Side-chain swaps in a nanobody against an HPt domain

How can a binder cover exposed leucines when acidic and polar side chains lie right beside them? That was the problem on this HPt domain-containing protein from Gammaproteobacteria, where the site spanned several helices and a glutamate-bearing loop.

Target sequence: MNTLPARSRSSALFDANRLPQELESDEQALLQSLHEHYQSHISAIILALQKAINIDQNLAGAASLAHSVRASSISIGARRVAELMAELETHSERGDSQTCQQLLAQLEEAWPATCQAMREALM

Starting nanobody (VHH): QVQLVESGGGLVQPGGSLRLSCVDSRSDFDALFKNWYRQAPGKERELVAALLLLGPTKYADSVKGRFTISRDNAKNTVYLQMRDLKPEDTAVYYCNLIIVGDRVTRPWGQGTQVTVSS

In silico complex, binder last:
Amino acid sequence: MNTLPARSRSSALFDANRLPQELESDEQALLQSLHEHYQSHISAIILALQKAINIDQNLAGAASLAHSVRASSISIGARRVAELMAELETHSERGDSQTCQQLLAQLEEAWPATCQAMREALM
Amino acid sequence: QVQLVESGGGLVQPGGSLRLSCVDSRSDFDALFKNWYRQAPGKERELVAALLLLGPTKYADSVKGRFTISRDNAKNTVYLQMRDLKPEDTAVYYCNLIIVGDRVTRPWGQGTQVTVSS
Repeated sequence: MNTLPARSRSSALFDANRLPQELESDEQALLQSLHEHYQSHISAIILALQKAINIDQNLAGAASLAHSVRASSISIGARRVAELMAELETHSERGDSQTCQQLLAQLEEAWPATCQAMREALM
Repeated sequence: QVQLVESGGGLVQPGGSLRLSCVDSRSDFDALFKNWYRQAPGKERELVAALLLLGPTKYADSVKGRFTISRDNAKNTVYLQMRDLKPEDTAVYYCNLIIVGDRVTRPWGQGTQVTVSS
């Protein structure tokens, strides 16, 4: 398998239909800033999740981190991230460290592709 | 349909302060942006301040350092605190939300008049 189809990957990772329409130029600049901020924020959350799950064994902290970005990920259209954060929250609350490690690895794999899909949707 | 209601405008002397309020009765979904705009007679509406999802704020150059946007989630209210007001700040001020999803129409409220005059 060389590549995923761009349409299929975009649909599963990022929902471009959630982008607002008919924005003025100042509002378009805000949208660009929002996506840059979201990407920086999620990247920081992923690093904090790595520390909480793999180093500190702090699953309560992991649940809190995952919870903190679920709604914003849905709102911005990052579908796979939102799904993985919901599962991370659930399994962290249950104390299921092995499943949390697996979910974190899936999130780390999905994140660069999500960022690419977001860049493409904004072009 | 949920309508945004602006309030807090009035007549003020130059150098004065006002705090505008915008009641947002939508409680279900985060907006991508919660924005304040203004429109002076004969001019186009301009973006004045924005509160972005996850917290960052942005301001028009003409108001930086003088205006502050904030939110009280318990009251579903967005504020625009205006300080050091100048005659060129005279306008009708509007709030609006930019929302994701099914191309939700963004209805404008009636706005609130701010007049800065001696």

Residues are numbered sequentially along each chain, with no antibody numbering scheme. All structures and outcomes here were predicted by a model, and none was tested experimentally.

At the start, the nanobody's CDR1 and CDR2 lay against the target's helices around Leu30, Leu34 and Ser72, while CDR3 reached toward target Arg18, Pro20 and Glu27. Each mutant was built from and compared with the best design so far, the incumbent.

Mutant 1. Together, p.Leu32Thr, p.Phe33Leu and p.Leu52Phe were predicted to be very harmful. The original CDR1 pair and CDR2's Leu52 had converged on target Leu34, and the mutant had no reliable docked arrangement. Reshaping that greasy cluster from several sides may have spoiled its fit, though no single swap could be blamed.

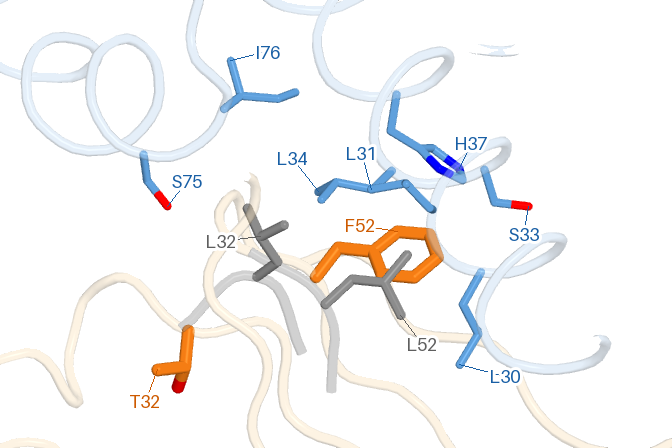
Binder swaps p.Leu52Phe and p.Leu32Thr near target Leu30, Leu34 and Ser75, with old side chains gray, new ones orange and target residues blue. The close-ups each come from a single predicted structure, whose polar contacts are dashed; the discussion ignores those that don't recur across predictions.

Mutant 2. With p.Leu53Val in CDR2, predicted binding was sharply reduced. Leu53 had rested against target Ser72, and the model could not place the valine version with confidence. Valine is also hydrophobic but is shorter and branches nearer the backbone, so reach or shape probably mattered.

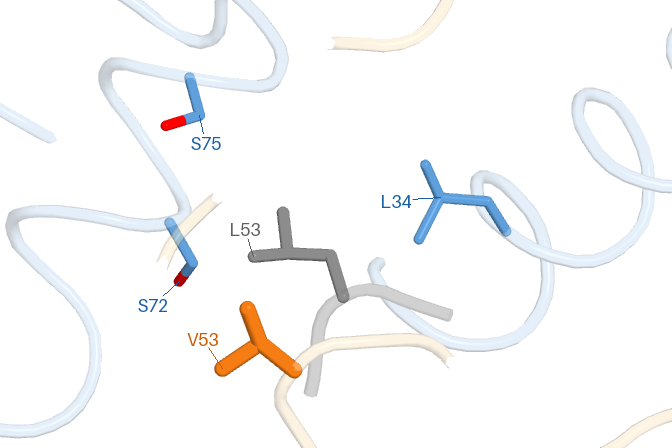
The p.Leu53Val mutant overlaid on the earlier pose, beside target Leu34, Ser72 and Ser75.

Mutant 3. The calculation strongly disfavored p.Phe33Gly with p.Leu54Lys. Phe33 had covered target Leu30, Leu31 and Leu34, while CDR2's Leu54 had nestled among target His37, Tyr38, His41 and Ser72. No dependable complex emerged. Either removing a side chain or putting a charge among those rings could have been responsible.

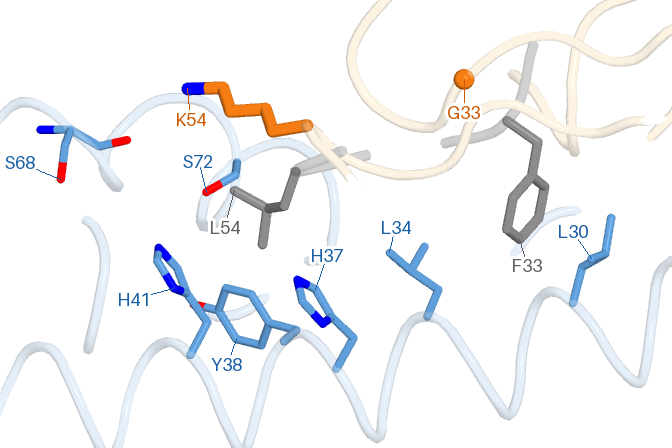
Swaps p.Leu54Lys and p.Phe33Gly superimposed on the earlier pose, with target Leu30, Leu34, His37, Tyr38 and His41.

Mutant 4. The CDR1 set p.Asp30Gly, p.Ala31Val and p.Phe33Leu was predicted to boost binding, and this became the incumbent. Position 30 still only grazed the target, Val31 made no lasting contact, and Leu33 kept just target Leu30. Elsewhere, binder Phe29 met target Ile74 and binder Val104 met target Leu23, while binder Val100 left target Ser75. The loops may have settled better, but the credit could not be divided. Leu33 was evidently acceptable here, casting suspicion on its companions in mutant 1.

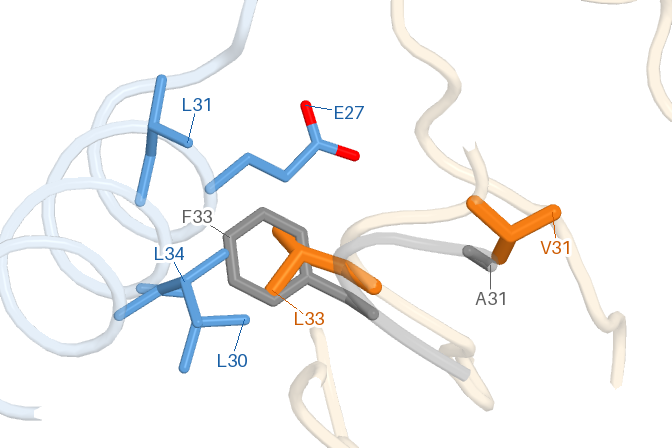
Swaps p.Phe33Leu and p.Ala31Val, shown with target Glu27, Leu30, Leu31 and Leu34.

Mutant 5. Combining p.Gly30Asn, p.Asn35Tyr and p.Leu52Glu was computed to be highly unfavorable. Asn30 stayed peripheral, Tyr35 hydrogen-bonded to target Glu27, and Glu52 bonded to target Ser33 and His37. Binder Arg45 also gained a salt bridge to target Asp26. However, framework Tyr37 lost its hold on target Glu27, and binder Phe29 left target Ile74. The new polar contacts perhaps failed to repay those losses and the cost of a carboxylate against target Leu34.

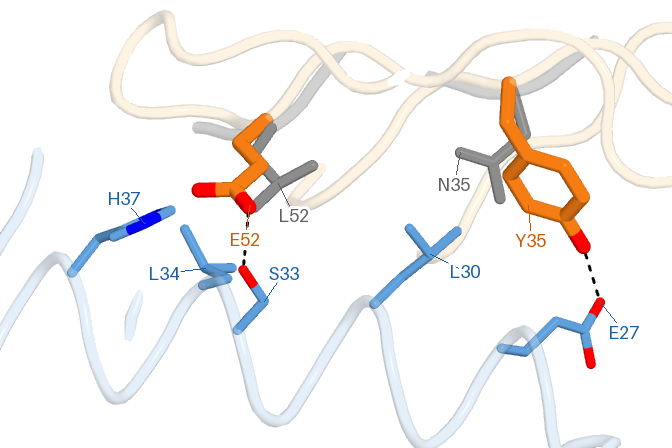
Swaps p.Leu52Glu and p.Asn35Tyr alongside target Glu27, Leu30, Ser33, Leu34 and His37.

Mutant 6. Predicted binding fell steeply with p.Leu32Ile, p.Leu52Ser and p.Ile98Val. Ile32 and CDR3's Val98 both kept target Pro20 but gave up target Leu34 and Leu23, respectively, while Ser52 lay against target Leu30 and Leu34. The nanobody shifted and made some new contacts, but its Leu47 and Ala50 left target Leu30, and its Leu54 left target Ser72. Smaller or differently branched side chains seemed unable to hold the original seating.

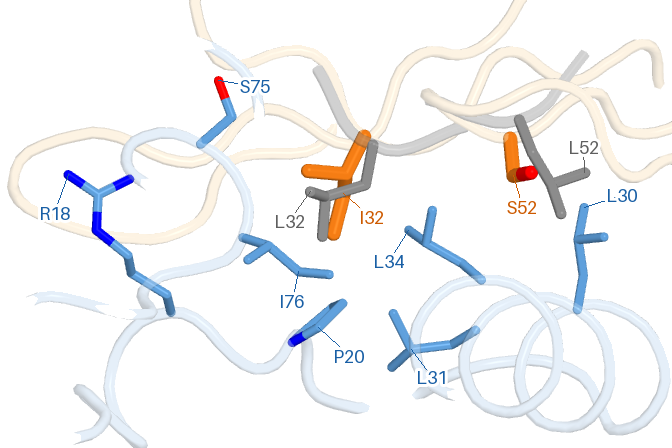
Swaps p.Leu32Ile and p.Leu52Ser with target Pro20, Leu30, Leu31 and Leu34.

Mutant 7. In CDR3, p.Asp102Ala left predicted binding essentially unchanged. The aspartate had no persistent partner, and alanine merely brushed target Pro20 and Gln21, suggesting that this side chain contributed little. The incumbent kept Asp102.

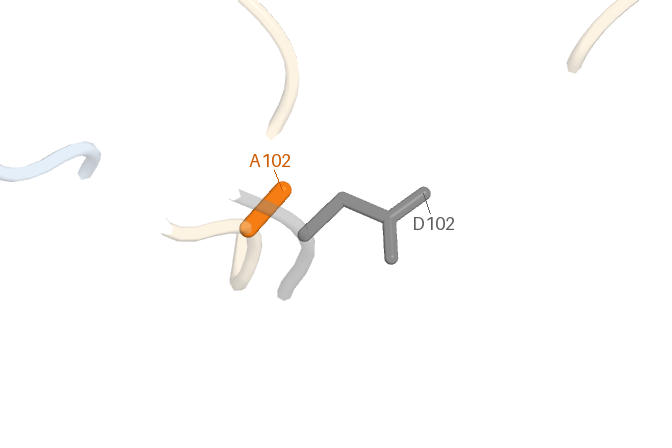
The p.Asp102Ala swap, with no target residue near enough to draw.

Mutant 8. The nearby p.Val100Ile was predicted to be harmless, with no real gain. Isoleucine kept the contact with target Arg18 and added target Ile76, and binder Val104 picked up target Glu22. Extra packing here apparently bought nothing, and the swap was not kept.

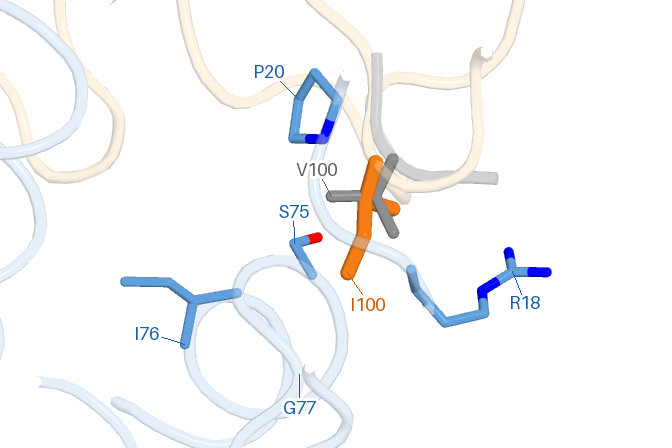
The p.Val100Ile swap beside target Arg18, Pro20, Ser75 and Ile76.

Mutant 9. The trio p.Phe29Val, p.Leu32Asn and p.Ile98Arg was predicted to diminish binding severely. These positions had covered target Ile74, Pro20, Leu34 and Leu23, and afterward the docking was uncertain. Shrinking one hydrophobe and making the others polar or charged plausibly left that nonpolar surface poorly matched.

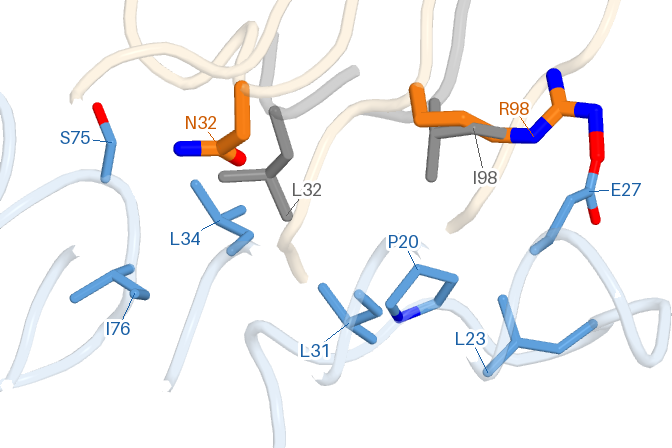
Swaps p.Leu32Asn and p.Ile98Arg near target Pro20, Leu23, Glu27 and Leu34.

Mutant 10. The CDR3 pair p.Ile99Arg and p.Thr105Ile was favored by the calculation and became the incumbent. The contacts did not explain why: position 99 only skimmed target Pro20 before and after, position 105 had no stable partner, and binder Val104 lost target Leu23. Added positive charge near an acidic target segment, or a change in loop shape, might have helped.

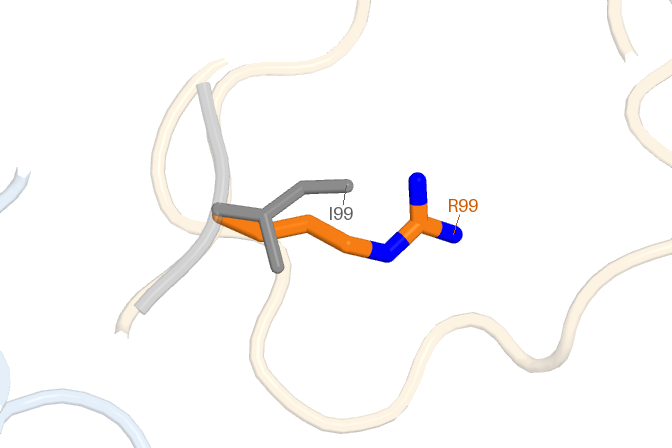
The p.Ile99Arg swap, which has no target residue within drawing range.

Mutant 11. Introducing p.Leu32Lys, p.Lys58Val and p.Arg106Pro was predicted to be severely harmful. Leu32 had touched target Pro20, Leu34 and Ser75, CDR2's Lys58 had lain on target Leu30, and CDR3's Arg106 had formed a salt bridge with target Glu27. No trustworthy pose was found. A buried charge, a shortened side chain and a proline in place of an ion pair were all possible causes.

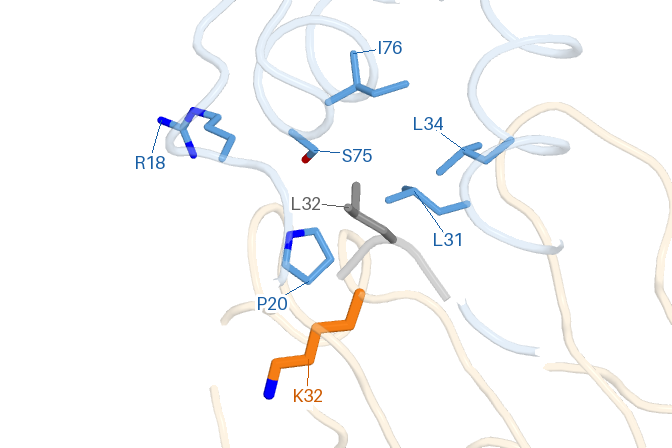
The p.Leu32Lys swap mapped onto the earlier pose, with target Pro20, Leu31, Leu34 and Ser75.

Mutant 12. On its own, p.Arg106Leu reduced predicted binding. The salt bridge to target Glu27 vanished, and leucine found no lasting contact in exchange. This pointed to a need for positive charge or hydrogen-bond donors facing that carboxylate.

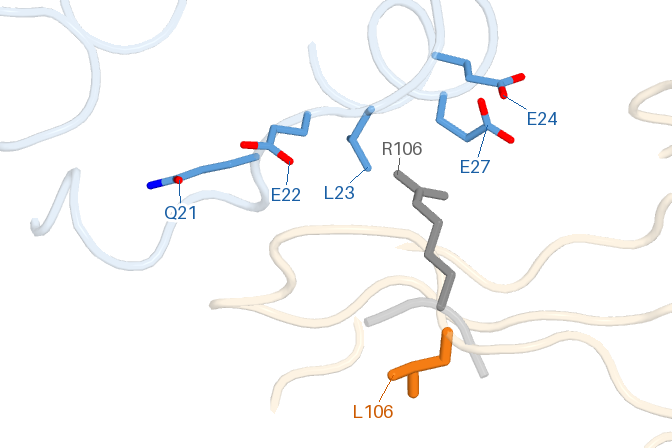
The p.Arg106Leu swap with target Glu22, Leu23, Glu24 and Glu27.

Mutant 13. The calculation heavily disfavored p.Leu33Lys, p.Arg103Ile and p.Val104Asn, taken together. Leu33 had sat on target Leu30, while CDR3's Arg103 and Val104 had lightly touched the target loop around Gln21. The mutant could not be docked convincingly. Lysine against a leucine was one suspect, and lost positive charge near the acidic loop was another.

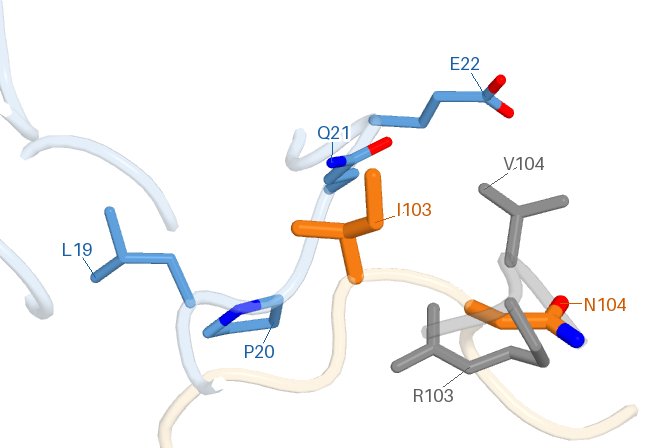
Swaps p.Arg103Ile and p.Val104Asn overlaid on the earlier pose, by target Pro20, Gln21 and Glu22.

Mutant 14. With p.Gly30Asp, p.Leu53Asp and p.Asp102Ser, predicted binding was greatly reduced. Positions 30 and 102 remained marginal, but Asp53 abandoned target Leu34 and Ser72 and only grazed target Ser75. The pose moved: binder Lys58 gained a hydrogen bond to target Ser33, but binder Leu32 lost target Leu34 and binder Tyr37 lost target Glu27. Given mutant 2, losing Leu53 was the likeliest cause.

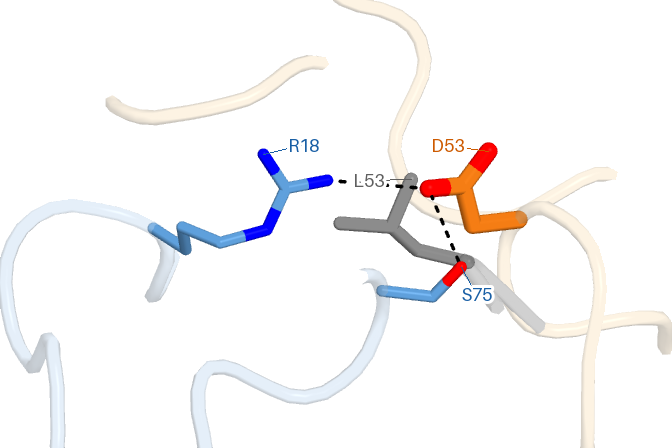
The p.Leu53Asp swap, with the old binder superimposed on the new pose, near target Arg18 and Ser75.

Mutant 15. The single swap p.Arg99Asp was computed to be strongly unfavorable. Either residue made only glancing contact with target Pro20, yet binder Gly101 lost its backbone hydrogen bond to target Arg18, and binder Arg106 lost its salt bridge to target Glu27. The charge reversal may have disturbed CDR3 or repelled the target's acidic segment.

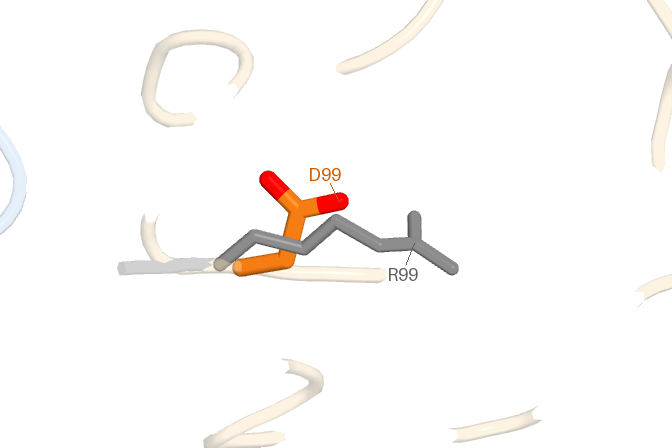
The p.Arg99Asp swap, with no target residue close enough to appear.

Mutant 16. Back in CDR2, p.Leu54His was predicted to diminish binding greatly. Histidine hydrogen-bonded to target Ser72 but surrendered leucine's packing against target His37, Tyr38 and His41. A polar bond was apparently a poor trade for nonpolar contact with those rings.

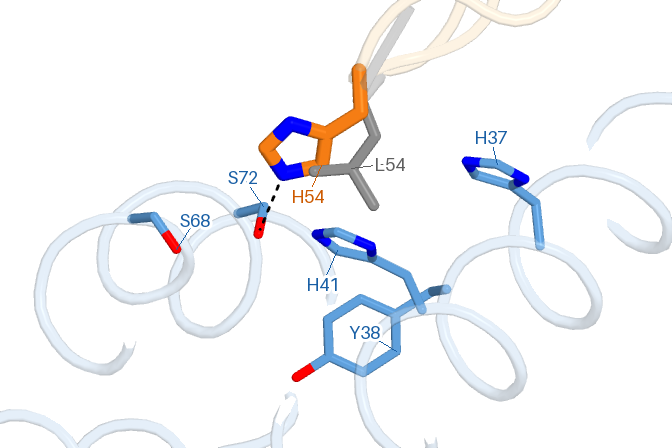
The p.Leu54His swap among target His37, Tyr38, His41 and Ser72.

Mutant 17. The swap p.Val100Ala was predicted to be helpful and was carried into the incumbent. Alanine touched target Arg18 just as valine had, so its own contacts did not account for the gain. Since isoleucine had been neutral, bulk seemed tolerable but unnecessary, and dropping the beta branch may have let CDR3 lie more comfortably.

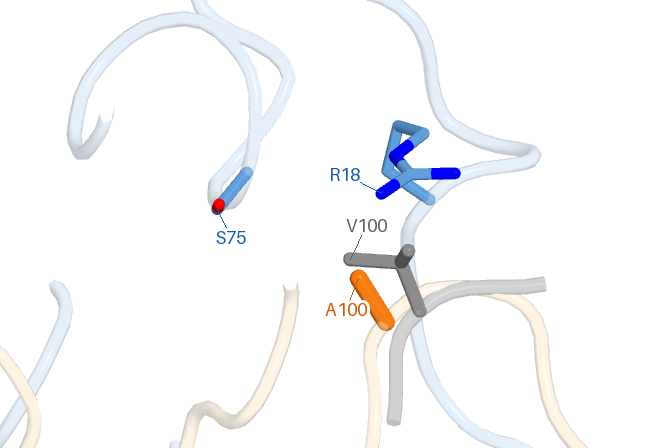
The p.Val100Ala swap next to target Arg18 and Ser75.

Mutant 18. On this incumbent, p.Arg106Leu was predicted to be very harmful. Arg106 now formed salt bridges with target Glu24 and Glu27 and a hydrogen bond to the backbone of target Glu22, and leucine replaced none of them. Binder Arg103 also lost its salt bridge to target Glu22, and binder Val104 its backbone bond to target Gln21. The penalty exceeded that in mutant 12, probably because more now depended on this arginine.

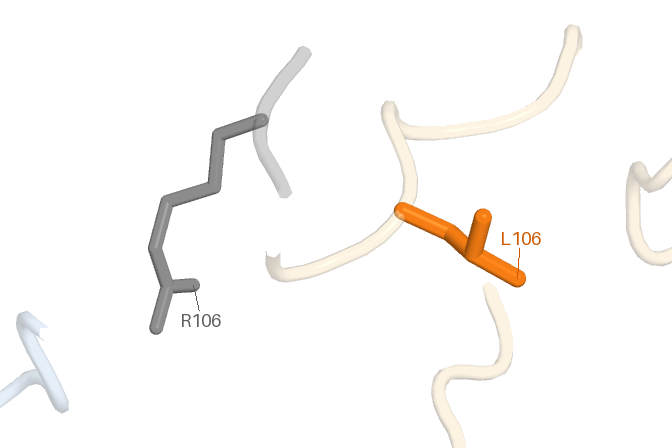
The p.Arg106Leu swap, with the old binder overlaid on the new pose and no target residue near enough to draw.

The best design was mutant 17, carrying p.Asp30Gly, p.Ala31Val, p.Phe33Leu, p.Ile99Arg, p.Val100Ala and p.Thr105Ile. Its interface was modelled with confidence, and its predicted binding was much improved over the start.

Final sequence: QVQLVESGGGLVQPGGSLRLSCVDSRSDFGVLLKNWYRQAPGKERELVAALLLLGPTKYADSVKGRFTISRDNAKNTVYLQMRDLKPEDTAVYYCNLIRAGDRVIRPWGQGTQVTVSS

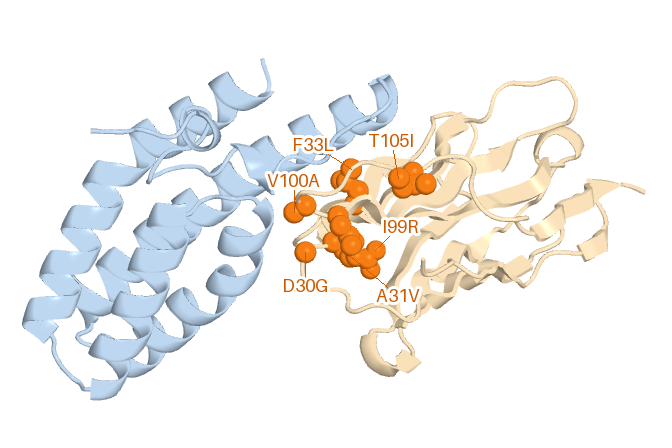
The whole final complex, with the target pale blue, the binder pale orange and side chains that differ from the start as orange spheres.

Across the target's helices, the predictions favored hydrophobic side chains of the right shape. Binder Leu53 on target Leu34 and Ser72, and binder Leu54 among target His37, Tyr38 and His41, had direct support from single swaps. Binder Leu32, Leu33, Leu52 and Ile98 covered the patch spanning target Pro20, Leu23, Leu30 and Leu34, though they were only changed in combinations. Framework Leu47 and Tyr37 added packing on target Leu30 and a hydrogen bond to target Glu27, respectively.

Along the target's acidic stretch, the predictions favored a positively charged CDR3, with Arg106 facing target Glu24 and Glu27, Arg103 facing target Glu22, and backbone hydrogen bonds to target Arg18 and Gln21. They preferred alanine at binder position 100 and arginine over aspartate at 99. They disfavored removing Arg106, shortening Leu53, and putting polar or charged groups into the hydrophobic patch, even when those groups made new hydrogen bonds.